The surface that this binder covered on its target, a DinB family protein from Flavobacteriaceae, was built from helices and the loops between them. It offered a patch of tryptophan, tyrosine and proline rings for packing, together with acidic, basic and neutral polar groups.

Target sequence: MNVDVIKKQIAIHLDGGKAFMPIQNLITEIPYDKLGIRPHNLPYSIYELFYHIIFAQKDILDYSNSKAYSAANWPKDYWPEKQKPNNEEEWEDLKAQFFRDKESLKTFFTSEENALDDVVLNSTEHTIIRQVLLVIEHNAYHTGQLLLLCRLLEIHDN

Starting design, an 83-residue minibinder: SEEERAERERAREIIEEIGQVASQGGDREKMDALASEFARRARALGLDSIADSLERLVSEMDFPFSPNEHPEPLGDLWMSLAD

Predicted structure:
């Protein structure tokens, strides 16, 4: 098995977009004033869901490689205290954080220093490949929800 | 009503406690007791489907958990009780 081919495929799947529209394309078309709407009694807005995606992604990374890792209180800490961003600057900062953290994930999971079956720093059993599959699965799950929210809010993305 | 909102918040706190027990590796007896108490409160609010969902999710959990294991359906239930 060619490990370089597998790690290249991992980076492609962390970016997304091979089977469905990637999160990046969804979030760039959303009018700011719709970020806080919870349509049809759904339990979250686009802002709340995107915050959650970012938090969980960062948590998976930090669990894997941070000496300072401290478990957040799930589920409460994994969702924001507010339903919408305070302003456009906060929204832009959140999007920037998503991309920075994704690049950090890719760098860590595809590093030549890391074997896919290595146990991660803060676990006694969880491997790098387990963490990879978890973040890809979680992002895919919520990308589907994000697209549905966009359609319910009549945000046209074709 | 304010009473219904307070009852929903008490139910949300049980899900938070389930999360805390899970972050410490989980414990079958504690988790089952918390799920039963949640279900009793949720059914009293007329939320039988939510009660059934949480009991099923907890019954299917394998321990020990680690801090990085996130049963997303419990998070969804927690968010759905906020309003």

All the structures and binding outcomes described here were computed, not measured.

At the start, helix 4 of the binder laid Trp78 and Met79 against the target's Trp79, while Glu72 reached a cluster of target histidines. The preceding loop supplied Ser66, Asn68 and His70, and helix 1 added Ile15 and Glu16. Each trial altered the working design, meaning the best one so far, and was judged against it.

The first trial put aspartate in place of Trp78, giving a variant predicted to bind far more weakly. The indole had rested on the target's Pro75, Lys76 and Trp79. With aspartate, the binder could not be placed reliably on the target, probably because a short, charged group could not replace that broad nonpolar face.

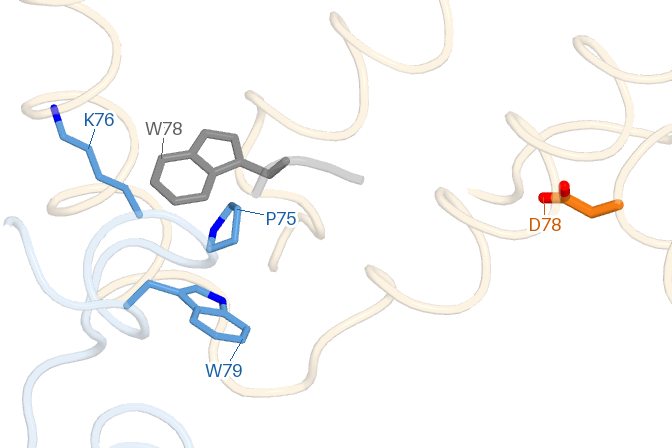
Aspartate (orange) in place of Trp78 (gray) is overlaid on the earlier pose, with target Pro75, Lys76 and Trp79 in blue. Throughout, dashed lines are the polar contacts of just the one model drawn; the text follows the consensus of the predictions, so the two can differ.

With methionine in place of Ile15, one would have expected weaker binding than with the working design. Isoleucine had leaned on the target's Pro75, and the variant had no dependable bound arrangement. Both side chains are hydrophobic, so the difference may have lain in isoleucine's compact, branched shape.

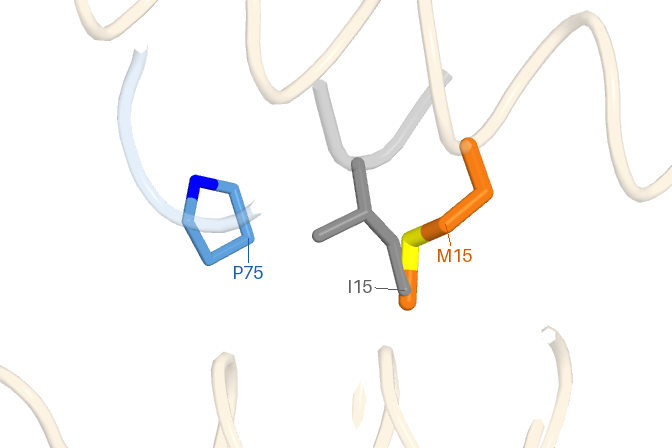
Methionine in place of Ile15 is shown with target Pro75.

For isoleucine in place of Gly75, the prediction was greatly weakened binding. This helix 4 glycine had only grazed the target's Trp74, Pro75 and Trp79. The variant's position remained uncertain, but a bulky side chain plausibly obstructed the helix's close approach to those rings.

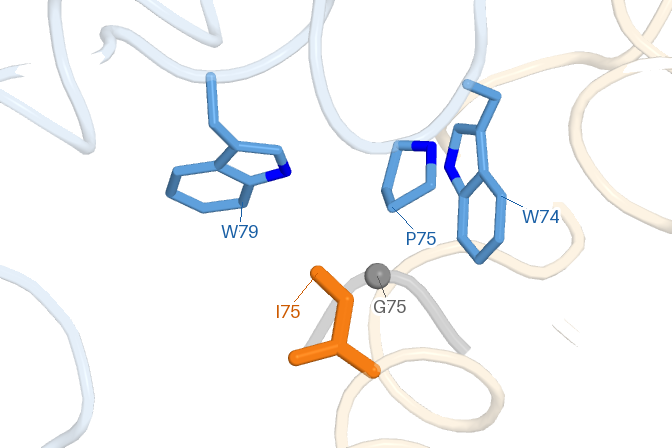
Isoleucine in place of Gly75 is shown with target Trp74, Pro75 and Trp79.

The fourth trial examined tyrosine in place of Met79, which sharply diminished predicted binding. Methionine had fitted against the target's Pro43, Glu48 and Trp79. No convincing complex emerged with tyrosine, perhaps because a rigid ring could not follow the path of a flexible chain.

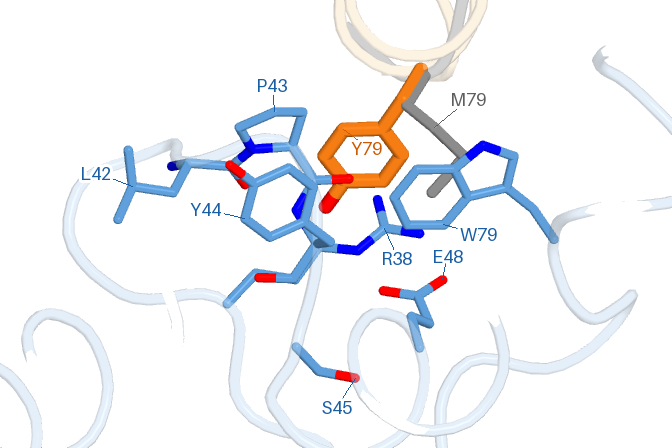
Tyrosine in place of Met79 is overlaid on the earlier pose, near target Pro43, Tyr44, Glu48 and Trp79.

Given aspartate in place of Glu69, the binder was predicted to hold the target about as strongly as before. The shorter loop side chain turned a glancing contact with the target's Arg130 into a salt bridge. Such pairs often gain little over contact with water, which may explain the tie. The edit was not kept.

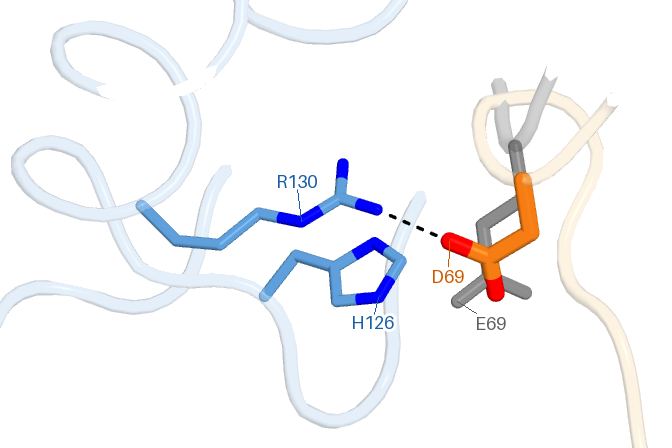
Aspartate in place of Glu69 is shown with target His126 and Arg130.

The variant with isoleucine in place of Met79 was expected to show weaker binding. Methionine's packing on the target's Pro43, Glu48 and Trp79 gave way to an ill-defined complex. Hydrophobicity alone was apparently insufficient, and branching near the backbone may have suited the space poorly.

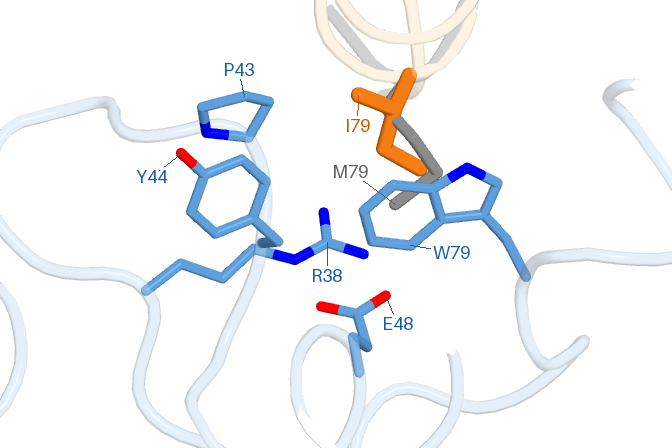
Isoleucine in place of Met79 is shown with target Pro43, Glu48 and Trp79.

The seventh trial combined valine in place of Glu72 with glutamate in place of Asp83, and one would have expected looser binding. Glu72 had hydrogen-bonded to the target's His52, His138 and His142 and lain against Tyr141, whereas the terminal Asp83 had merely brushed the target's Arg38. A valine side chain cannot form hydrogen bonds, but with paired edits and no trustworthy placement, the loss could not be assigned to either.

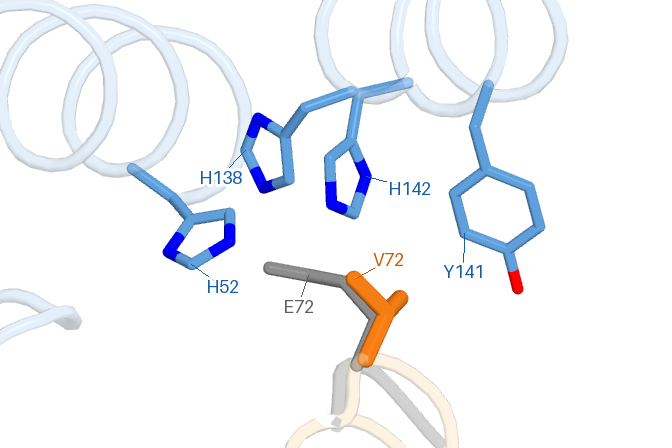
Valine in place of Glu72 is shown with target His52, His138, Tyr141 and His142.

For leucine in place of Asn68, the computed verdict was weakened binding. Asparagine had hydrogen-bonded to the target's Asp59 and Gln131 while resting on Tyr63. Leucine, similar in size but nonpolar, left the docking uncertain, suggesting that the amide mattered.

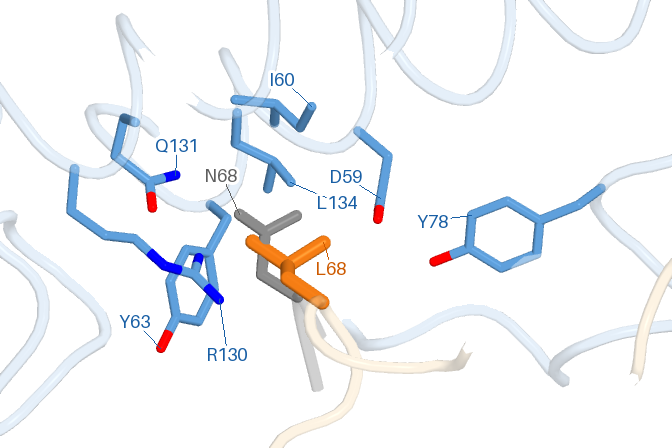
Leucine in place of Asn68 is shown with target Asp59, Tyr63 and Gln131.

The ninth trial examined alanine in place of Gly19 together with tryptophan in place of His70, and predicted binding was enhanced. On helix 1, alanine packed against the target's Trp74, which glycine had scarcely reached. In the loop, tryptophan kept histidine's contacts with target Trp74 and Tyr78 and extended to Ala56, Ile60, Leu134 and His138. Fuller nonpolar packing was the likely benefit, though neither edit was tested alone.

Elsewhere, binder Pro67 and Asn68 gained contact with target Tyr69 and Leu134, respectively. The improvement came even though binder Glu69 approached the like-charged target Glu125, binder Ile15 left target Pro75, and binder Glu72 lost its hydrogen bonds to target His52 and His142. Both edits entered the working design.

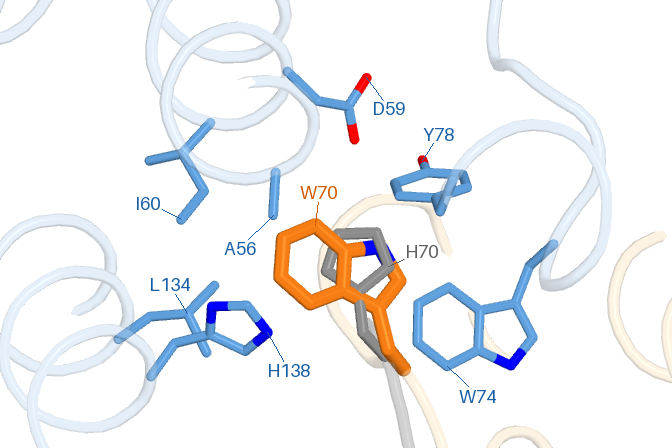
Tryptophan in place of His70 is shown with target Ala56, Ile60, Trp74, Tyr78, Leu134 and His138.

Edited with aspartate in place of Asn68 and serine in place of Asp76, the binder was predicted to bind less strongly. Asp68 kept the hydrogen bond to the target's Gln131 and formed a salt bridge with its Arg130, as did binder Glu69. However, the bond to target Asp59 disappeared, as might follow from setting one carboxylate near another. On helix 4, Ser76 skimmed the target's Pro43 and Tyr44, where aspartate had made no lasting contact. Binder Glu16 also parted from target Lys76. Either edit could have been responsible, and both were dropped.

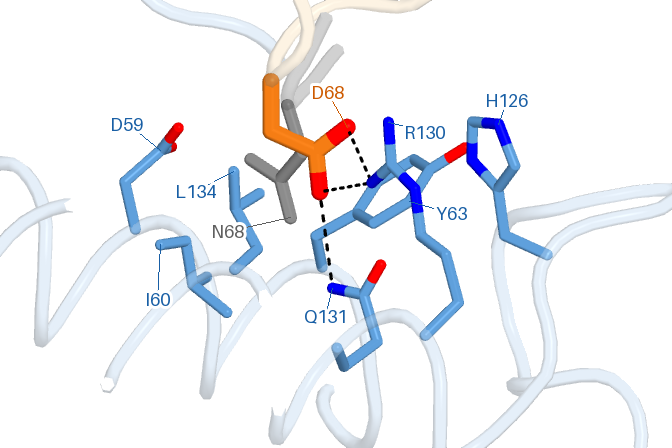
Aspartate in place of Asn68 is shown with target Asp59, Tyr63, Arg130 and Gln131.

The variant with glutamine in place of Arg28 showed predicted binding on par with the working design. Neither residue at this helix 2 position engaged the target steadily, and arginine stayed.

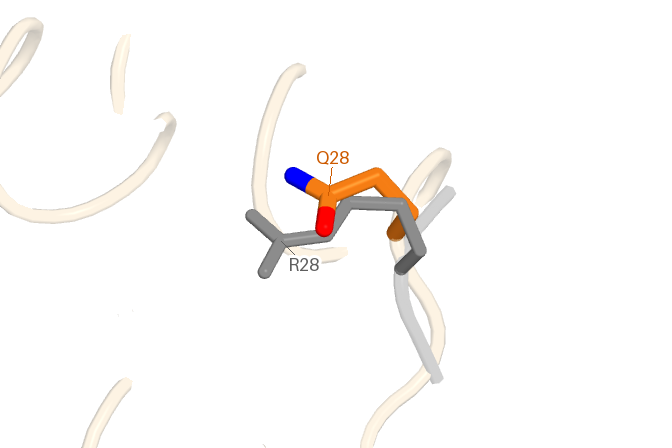
Glutamine in place of Arg28 is shown, with no target residue near enough to draw.

With phenylalanine in place of Asn68, one would have expected much weaker binding. The ring lay against the target's Asp59, Ile60, Tyr63 and Leu134, but the hydrogen bonds to Asp59 and Gln131 and the backbone hydrogen bond with Arg130 were gone. The binder's neighbouring Pro67, Glu69 and Trp70 also lost some packing, and Glu72's renewed bonds to target histidines did not compensate. Asparagine's polar contacts seemed to help seat the whole loop.

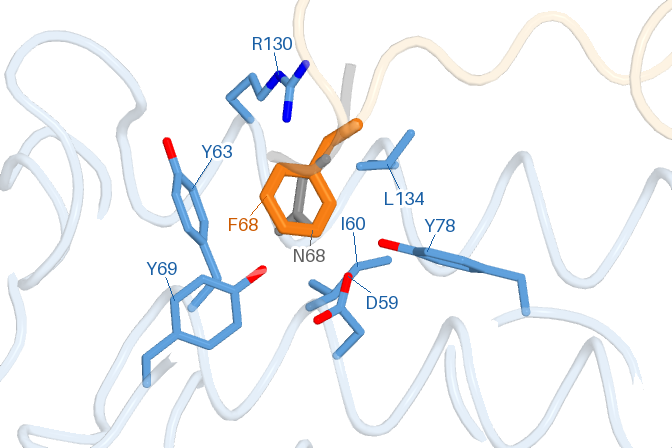
Phenylalanine in place of Asn68 is shown with target Asp59, Ile60, Tyr63 and Leu134.

For arginine in place of Met79, the prediction was improved binding. In the working design, methionine had touched the target's Pro43, Tyr44 and Trp79. Arginine retained only Trp79, so these contacts did not explain the gain. Unlike tyrosine and isoleucine, however, it shares methionine's long, flexible stem, and its charge may have suited the target's nearby Glu48. The edit was carried forward.

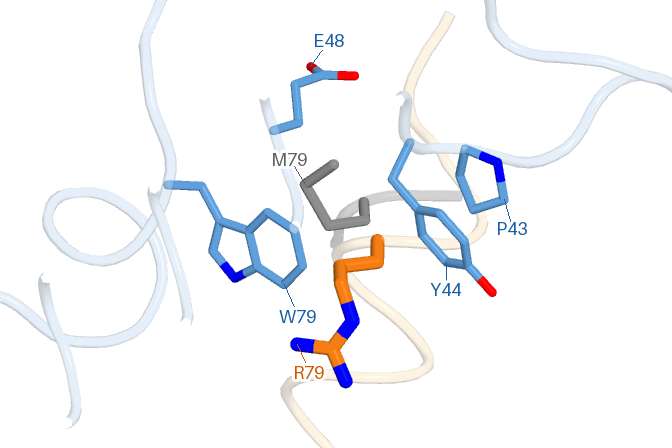
Arginine in place of Met79 is shown with target Pro43, Tyr44, Glu48 and Trp79.

The fourteenth trial examined proline in place of Asn68 with methionine in place of Trp78, and predicted binding fell steeply. The pair removed both the amide that bonded to target Asp59 and Gln131 and the indole that covered target Pro75, Lys76 and Trp79. No reliable complex resulted, and the costs of the two edits could not be separated.

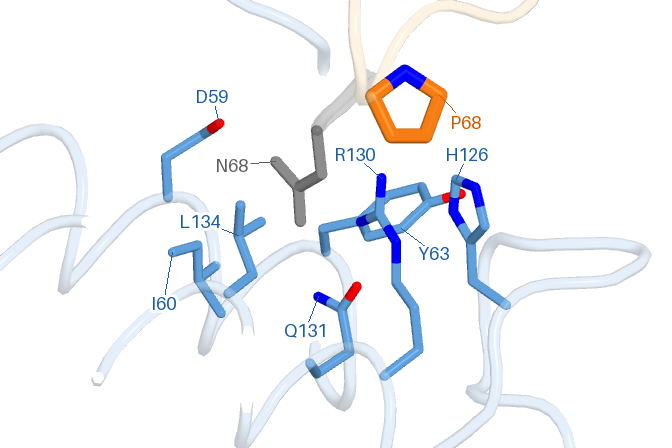
Proline in place of Asn68 is overlaid on the earlier pose, near target Asp59, Tyr63, Arg130 and Gln131.

Given alanine in place of Met31, the binder was predicted to bind more strongly. This helix 2 position had no persistent contact with the target before or after, and binder Trp70 lost its contact with target Ala56. The contacts therefore left the gain unexplained, although an effect on the binder's own fold was possible. The edit was kept.

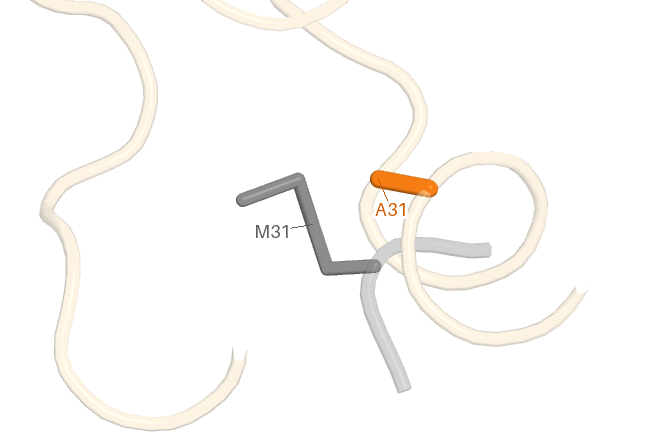
Alanine in place of Met31 is shown, with no target residue within drawing range.

The best design overall thus carried Ala19, Ala31, Trp70 and Arg79, and its predicted binding was far stronger than that of the starting design. In its confidently modelled interface, Arg79 formed a salt bridge with the target's Glu48 and a hydrogen bond to the backbone of target Pro43, despite lying near the like-charged target Arg38.

Final sequence: SEEERAERERAREIIEEIAQVASQGGDREKADALASEFARRARALGLDSIADSLERLVSEMDFPFSPNEWPEPLGDLWRSLAD

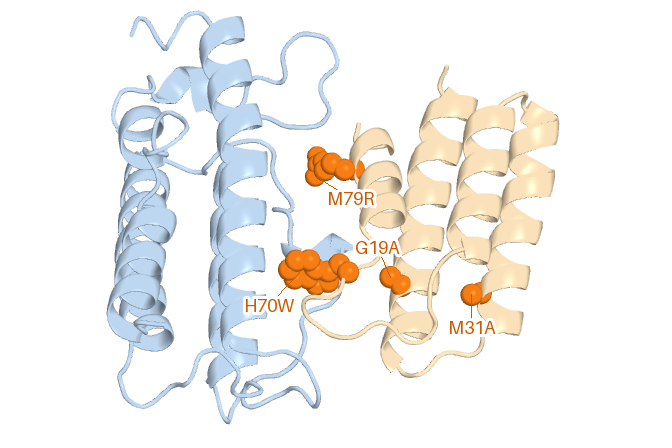
The final complex is shown with the target pale blue, the binder pale orange and the side chains that differ from the start as orange spheres.

For this target, the predictions favored an interface carried by binder positions 68, 70, 78 and 79. Position 68 called for a small, neutral amide able to bond with target Asp59 and Gln131. Tryptophan suited position 78, over target Pro75, Lys76 and Trp79, while tryptophan at 70 and alanine at 19 were favored as a pair around target Trp74. Position 79 preferred a long, flexible side chain, and arginine, near target Glu48, was the best of those tried. Away from the interface, alanine was preferred to methionine at 31. The predictions argued against nonpolar replacements at 68, a bulky residue at 75, a short acid at 78, a ring or early branch at 79, and methionine at 15.